# Reviewing a helical minibinder against a DUF1643 protein

The site on this bacterial DUF1643 domain-containing protein poses a mixed chemical problem. Aromatic and aliphatic side chains lie among asparagines, lysines and exposed loop backbone, so a binder has to cover nonpolar surface without leaving polar groups buried and unpaired. All structures here were computed, as were the binding outcomes drawn from them; nothing was measured.

Target sequence: MECSAVFSQDRKYRYVLTRVWDKNKPMLVFVGLNPSIADETKDDPTIKKCIKFAQYWGYGGFYMLNLFAIVSTDPSVIYSAKDPIGKENDKMLADYSSKVDKVVCAWGNNGSYQGRSKEVLDALKNKFYIKLNTSGEPAHPLFLKGDLKLQKF

Starting binder sequence: NREILRQLRIKQAEYNDRAVSLREEYAKSGGADREEVFEIMKEYAKYMAFLKAAVARYEVKVANQ

Computed backbone of the complex, before any changes:
């Protein structure tokens, strides 16, 4: 499996995480809330779940981007940071979403912080979700059943 | 501290709602499908215990401000 990531120079932001297991199949984009401890070679539970979903849907890899690119082991960092988004994040979202047929939004209810989810949804054209929460936000993929299908916004 | 607590409670509420869905799927599932749902429920329980502890920590911090 090919594994890579794009960080800011000071490594405070991770803009893109890449996983590829079958180069003969298309790529997918996921957009989560923020990066966790996953790095170029280590997968966290969210990344493992996204791999299973993407394989189930017939994809050969994915790019993981986020509403907020700030790297944190502590979920509070998004809400205390001066710039949780990162200066290159919107460019990365635009660039990577243009490369794929589907962008899967999966950031959960916290995505509404500072209006960020609406901002990103308004900019995306090929946007999908696995499940919508009652709030209208796309659900985070953890603890979802593995046979769910993509739905279009 | 107050905003962090607010955001943790939003996350807690989201996953409490997910528990309802998991219980419904467990009740109507069988065989291998039921085993998958049960494993998801186990991971969910671990996560919720962690989240409950985080909420409690920030409740103390807010009370001490």
């Amino acid at each position: 499996m090919e594994c890579s990531a794009v960080f800011s120079q000071d490594r405070k932001y991770r803009y893109v995480l890449t996983r590829v297991w079958d180069k003969n199949k298309p790529m997918l984009v996921f957009v989560g809330l923020n990066p966790s401890i996953a790095d170029e070679t280590k997968d966290d539970p969210t990344i493992k779940k996204c791999i299973k979903f993407a394989q189930y849907w017939g994809y050969g890899g994915f790019y993981m981007l986020n509403l907020f690119a700030i790297v944190s082991t502590d979920p509070s960092v998004i809400y205390s940071a001066k710039d949780p988004i990162g200066k290159e994040n919107d460019k990365m979202l635009a660039d990577y979403s243009s490369k794929v047929d589907k962008v899967v939004c999966a950031w959960g209810n916290n995505g509404s912080y500072q209006g960020r989810s609406k901002e990103v949804l308004d900019a995306l054209k090929n946007k999908f979700y696995i499940k919508l929460n009652t709030s209208g936000e796309p659900a985070h993929p953890l603890f979802l059943k593995g046979d769910l299908k993509l739905q279009k916004f | 501290n107050r905003e962090i607590l607010r955001q943790l409670r939003i996350k807690q509420a989201e996953y409490n709602d997910r528990a309802v869905s998991l219980r419904e799927e467990y009740a109507k599932s069988g065989g291998a499908d039921r085993e998958e749902v049960f494993e998801i429920m186990k991971e969910y329980a671990k996560y919720m215990a962690f989240l409950k502890a985080a909420v409690a920590r920030y409740e103390v911090k807010v009370a001490n401000q």

In the 65-residue starting binder, helix 1 ran from target Tyr79 past Asn109 and Asn110 to the loop bearing Phe143, where helix 2 also made contact. Each step was compared with the baseline, the best design up to that point. All substitutions were in the binder, and target residues are identified as such.

## Step 1: Glu14Leu/Leu22Ile

Glu14Leu/Leu22Ile gave a poorer predicted binder, which could not be placed reliably on the target. Glu14 had hydrogen-bonded to target Asn133 and the Asn109 backbone, while Leu22, further along helix 1, only grazed target Phe143. Leucine cannot replace those bonds, a plausible cause, although the substitutions were not separated.

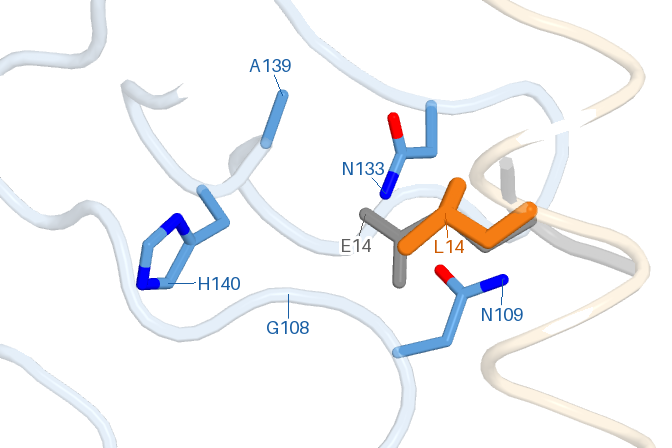
Glu14Leu is overlaid on the earlier pose, with the old side chain gray, the new one orange, and target residues including Asn109 and Asn133 blue. Dashes in these pictures mark polar contacts in a single prediction; the text counts only contacts that most of the models share.

## Step 2: Gln7Ala/Ile40Asp

Gln7Ala/Ile40Asp left predicted binding about the same and was not kept. Ala7 retained packing on target Tyr79 and a backbone hydrogen bond to target Asn110, but lost glutamine's side-chain bond. On helix 2, Asp40 gave up most of isoleucine's contact with target Phe143. New hydrogen bonds from Glu14 and Tyr15 to target His140 may have compensated.

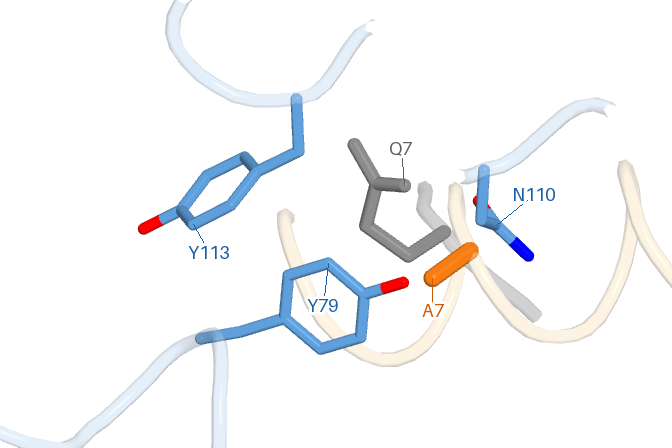
Gln7Ala is shown beside target Tyr79, Asn110 and Tyr113.

## Step 3: Ile4Asn/Gln7Phe

With Ile4Asn/Gln7Phe, the modelled interface deteriorated and no dependable pose emerged. Both original residues had rested against target Tyr79 near the start of helix 1. Asparagine offers less nonpolar surface, and a rigid phenyl ring may fit badly where glutamine bonded to target Asn110; either could have contributed.

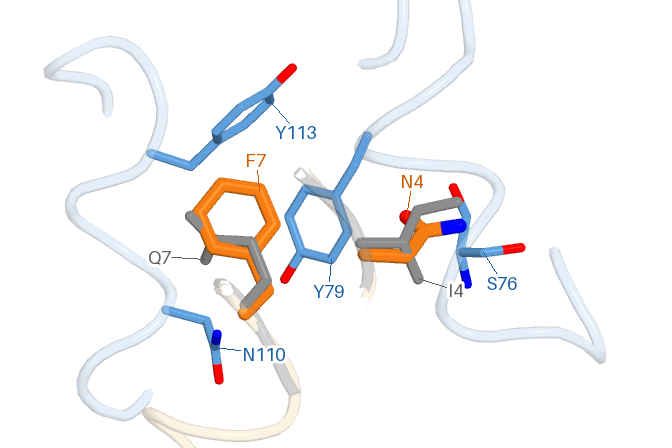
Ile4Asn/Gln7Phe is overlaid on the earlier pose near target Ser76, Tyr79, Asn110 and Tyr113.

## Step 4: Asp17Leu/Glu36Pro

Asp17Leu/Glu36Pro was predicted to destabilize the complex, and the binder's placement became uncertain. Asp17 had merely brushed target Thr134, whereas Glu36 had hydrogen-bonded to the backbone of target Gly146. Proline lacks the carboxylate and may also have distorted helix 2.

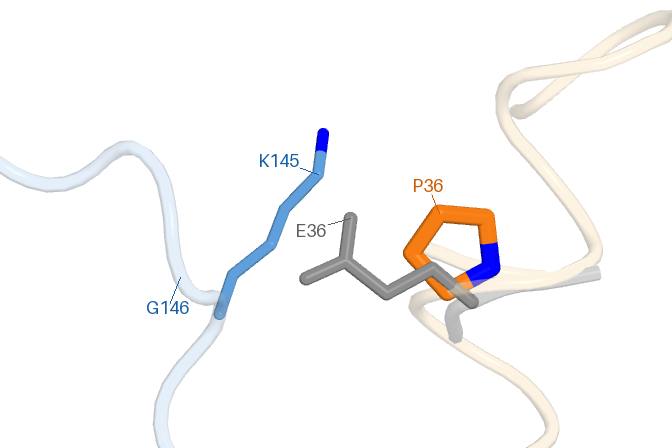
Glu36Pro is overlaid on the earlier pose beside target Lys145 and Gly146.

## Step 5: Arg18Ala/Tyr47Arg

Arg18Ala/Tyr47Arg produced a large predicted gain and became the baseline. Arg18 had hydrogen-bonded to the backbone of target His140 and Leu142, while Ala18 simply packed against target Phe143. On helix 2, Arg47 exchanged tyrosine's contact with that ring for a hydrogen bond to target Thr46 and packing on target Leu142. Relief of crowding around the loop may have outweighed the lost bonds, but neither substitution can be credited alone.

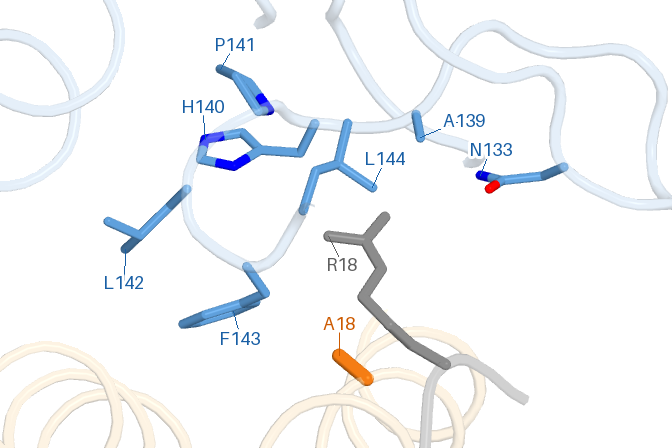
Arg18Ala is shown against target Asn133 and the loop from Ala139 to Leu144.

## Step 6: Leu8Ile/Leu22Glu

Leu8Ile/Leu22Glu made a far poorer predicted binder, with no trustworthy bound arrangement. In the baseline, Leu8 lay against target Pro75 and Ser76, and Leu22 against target Phe143. Burying a carboxylate beside that ring would probably be costly, and the branching of Ile8 may also have disturbed packing.

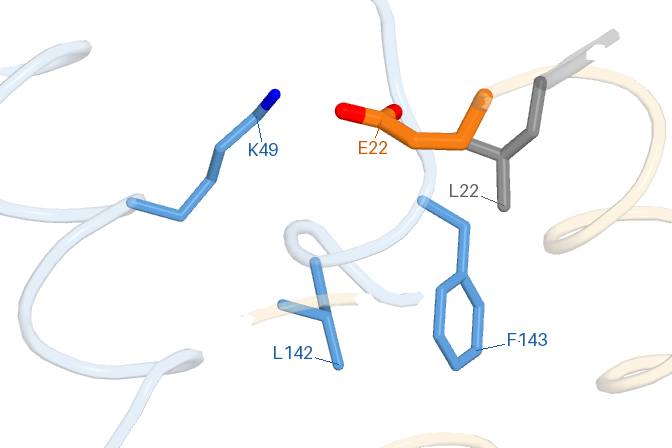
Leu22Glu is shown with target Lys49, Leu142 and Phe143.

## Step 7: Ala18Asn/Tyr44Leu

The modelled interface improved with Ala18Asn/Tyr44Leu, and both substitutions were carried forward. The two positions, one on each helix, touched target Phe143 before and after, and Arg47 now joined them. Their partner being unchanged, a better fit around the ring is only a tentative explanation.

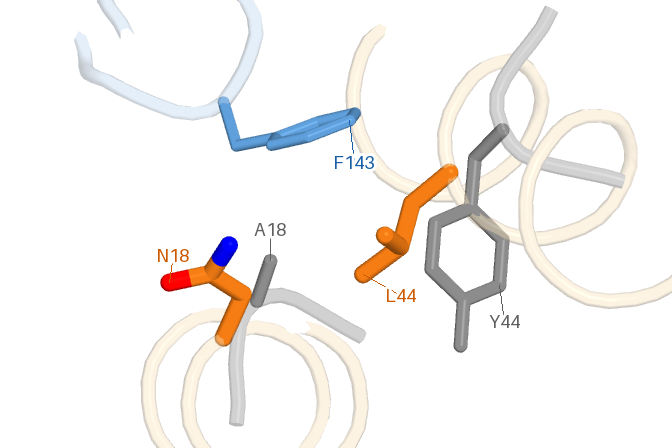
Ala18Asn/Tyr44Leu is shown around target Phe143.

## Step 8: Leu44Val/Arg47Lys

Leu44Val/Arg47Lys weakened the modelled interaction. Val44 still reached target Phe143, but Lys47 packed on target Leu142 instead, as did Ile40. Glu36 also lost its bond to target Gly146. The shorter side chains may have left helix 2 covering the aromatic ring less completely.

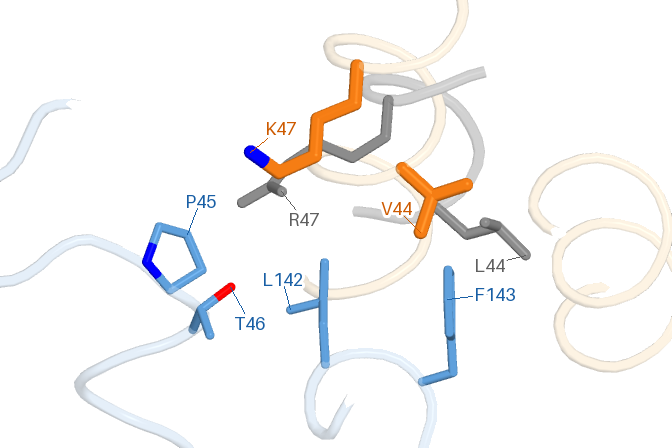
Leu44Val/Arg47Lys is shown with target Pro45, Thr46, Leu142 and Phe143.

## Step 9: Leu44Phe/Phe50His

Leu44Phe/Phe50His brought a predicted loss. Phe44 maintained contact with target Phe143, but His50 scarcely reached target Pro75, where phenylalanine had packed. The cost could have come from that reduced contact or from returning an aromatic ring to position 44.

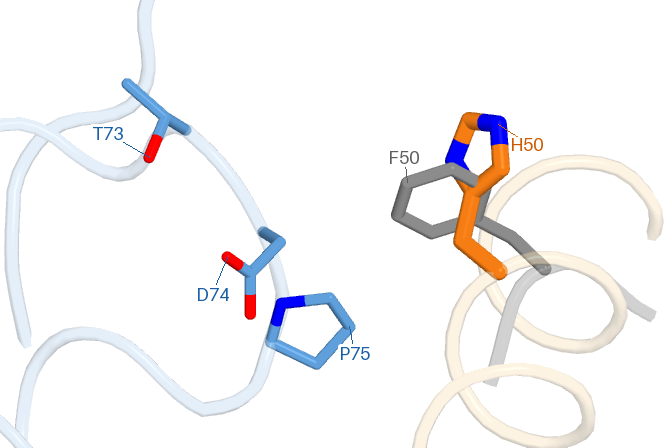
Phe50His is shown beside target Thr73, Asp74 and Pro75.

## Step 10: Asn18Ile/Arg47Ile

Asn18Ile/Arg47Ile was a poorer predicted binder. Both isoleucines packed on target Phe143, as their predecessors had, so the local contacts do not explain the result. Elsewhere, Ile4 lost contact with target Tyr79 and Ser80, and Glu36 its salt bridge to target Lys49, suggesting that the binder had shifted.

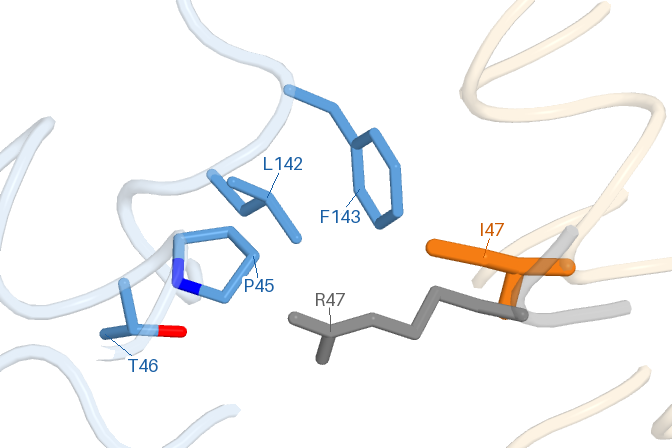
Arg47Ile is shown with target Pro45, Thr46, Leu142 and Phe143.

## Step 11: Ile4Asp/Ile10Asn

The modelled interaction held steady with Ile4Asp/Ile10Asn, and the baseline stayed. Asp4 surrendered most of isoleucine's packing on target Ser76, Tyr79 and Ser80. Asn10 kept the contact with target Asn109 and added hydrogen bonds to it and target Asn110, possibly offsetting that loss.

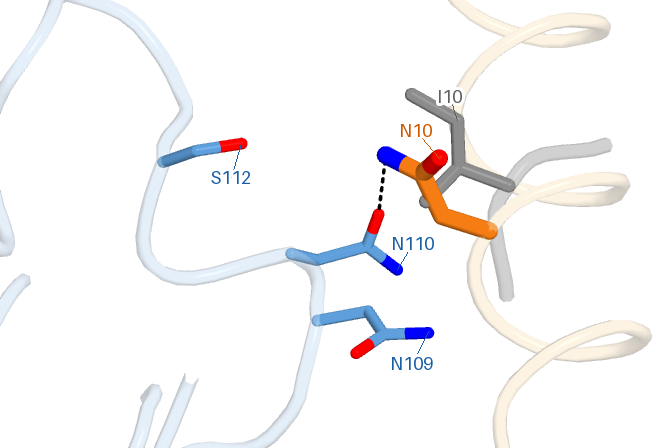
Ile10Asn is shown near target Asn109, Asn110 and Ser112.

## Step 12: Gln7Lys/Ile10Tyr

Gln7Lys/Ile10Tyr made no appreciable difference to predicted binding and was set aside. Lys7 preserved packing on target Tyr79 and Tyr113 but lacked glutamine's side-chain bond to target Asn110. Tyr10 lay against target Asn109 as isoleucine had. This stretch of helix 1 appeared to accept varied chemistry.

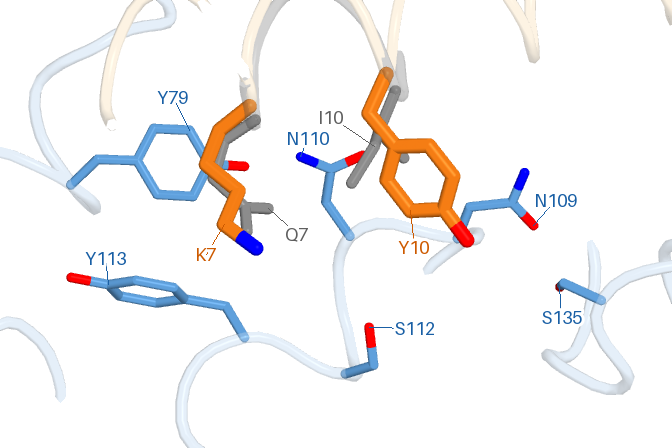
Gln7Lys/Ile10Tyr is shown with target Tyr79, Asn109, Asn110 and Tyr113.

## Step 13: Gln7Arg/Ser21Asp

Gln7Arg/Ser21Asp was an equivalent predicted binder and was not adopted. Arg7 kept glutamine's contacts and added a hydrogen bond to target Ser112, while Asp21 turned a marginal contact with target Lys131 into a salt bridge. Such polar pairs may only repay the cost of displacing water.

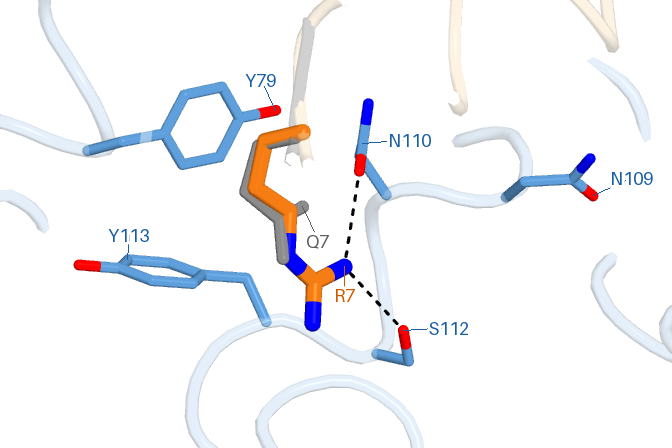
Gln7Arg is shown among target Tyr79, Asn110, Ser112 and Tyr113.

## Step 14: Glu36Asp/Glu43Gln

The modelled interface deteriorated with Glu36Asp/Glu43Gln. Glu36 had reached target Lys49 and the Gly146 backbone, but aspartate, one methylene shorter, found no lasting partner. Gln43 only skimmed target Pro45 and Leu142, where glutamate had packed. Reach, charge or both may therefore have mattered on helix 2.

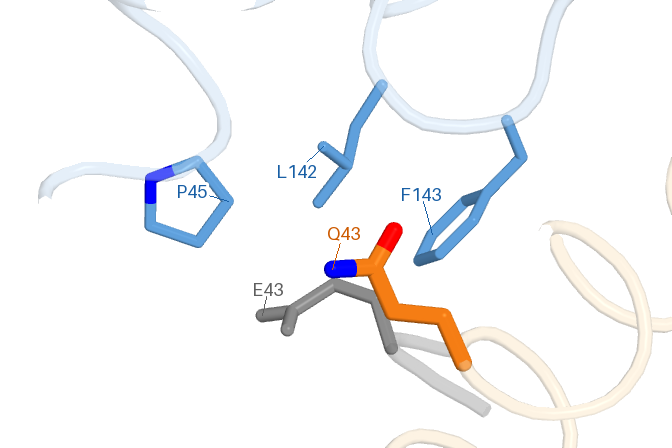
Glu43Gln is shown beside target Pro45, Leu142 and Phe143.

## Step 15: Glu25Gln/Lys28Glu

Glu25Gln/Lys28Glu was predicted to stabilize the complex and became the baseline. Gln25 lost the salt bridge to target Lys145 but kept the packing and hydrogen-bonded to the backbone of target Phe143, plausibly because an amide can donate to a carbonyl. Glu28 lightly touched target Lys145, whereas Lys28 had lacked a steady partner. Leu22 also gained contact with target Phe143, and Glu36 switched its salt bridge to target Lys52. The individual contributions remained unresolved.

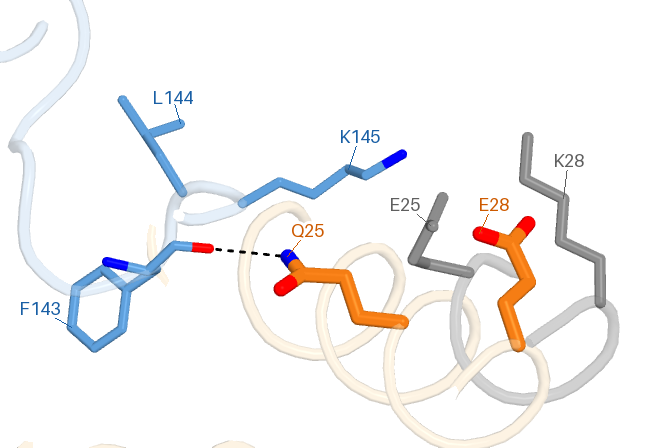
Glu25Gln/Lys28Glu is shown with target Phe143, Leu144 and Lys145.

## Step 16: Gln25Arg/Phe50Ile

Gln25Arg/Phe50Ile brought neither predicted gain nor loss, leaving the baseline in place. Arg25 preserved the bond to the target Phe143 backbone, consistent with a role for a donor here, though its charge approached target Lys49. Ile50 retained contact with target Pro75 but not Thr73 or Asp74.

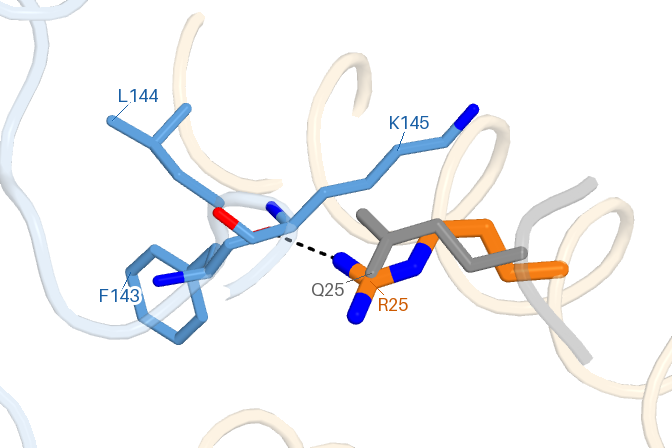
Gln25Arg is shown beside target Phe143, Leu144 and Lys145.

## Step 17: Phe50Gln/Leu51Tyr

With Phe50Gln/Leu51Tyr, predicted binding was essentially unchanged, and the pair was not kept. Gln50 largely withdrew from target Thr73, Asp74 and Pro75, while Tyr51 packed on the proline as leucine had. Either the ring at position 50 was dispensable or tyrosine made up for it.

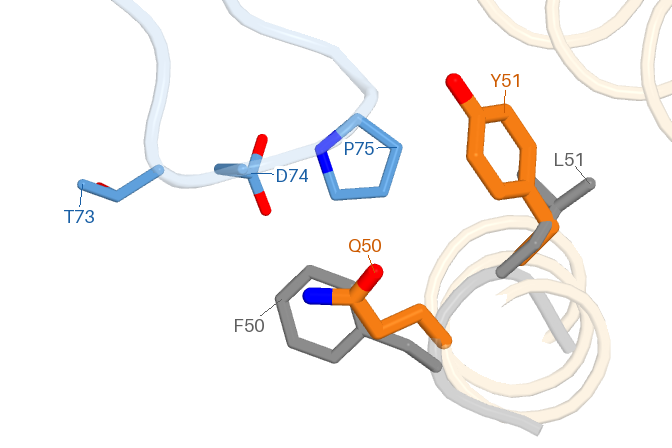
Phe50Gln/Leu51Tyr is shown against target Thr73, Asp74 and Pro75.

## Step 18: Gln7Arg/Arg57Lys

Gln7Arg/Arg57Lys left the modelled interaction about as strong as before, so the baseline stood. Arg7 again added a hydrogen bond to target Ser112 without evident benefit. Lys57, late in helix 2, lost only a faint contact with target Asp74.

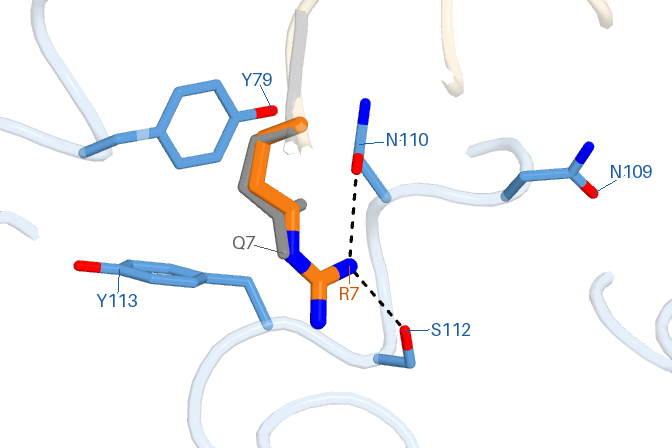
Gln7Arg is shown with target Tyr79, Asn109, Asn110, Ser112 and Tyr113.

## The resulting design and the target's preferences

The best design came from step 15 and was a far better predicted binder than the start. It carried Arg18Asn/Glu25Gln/Lys28Glu/Tyr44Leu/Tyr47Arg.

Final binder sequence: NREILRQLRIKQAEYNDNAVSLREQYAESGGADREEVFEIMKELAKRMAFLKAAVARYEVKVANQ

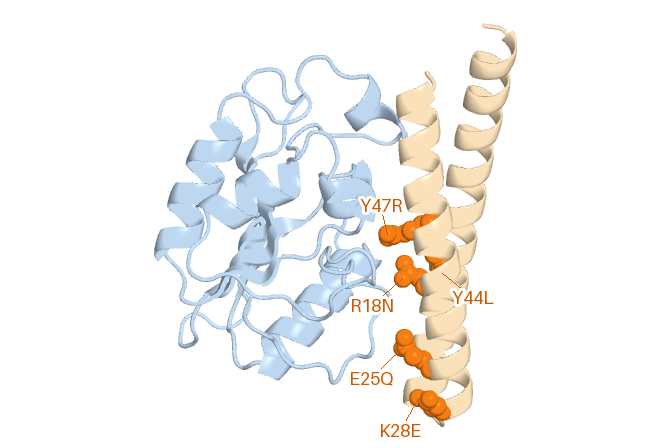
The final complex is shown with the target pale blue, the binder pale orange, and side chains that differ from the start as orange spheres.

The predictions favored a close enclosure of target Phe143, built from binder Tyr15, Asn18, Leu22, Ile40 and Leu44. The preferred combinations had a compact residue at 18, leucine at 22 and 44, and arginine at 47, within reach of target Thr46. Around this core they favored a hydrogen-bond donor at 25 together with Glu28, Glu14 against target Asn109 and Asn133, and Glu36 with Glu43 facing the target's Pro45 to Lys52 helix.

A second patch set Ile4 and Gln7 on target Tyr79, and Leu8, Phe50 and Leu51 on target Pro75. Positions 4, 7, 10, 50 and 51 tolerated some quite different side chains, but added polar contacts at 7 and 10 brought no net predicted gain.

The models argued against variants with charge at 22, proline or aspartate at 36, leucine at 14, phenylalanine at 7, valine or an aromatic ring at 44, or isoleucines at 18 and 47. Because every substitution was made in a pair, these preferences for single positions remain inferences.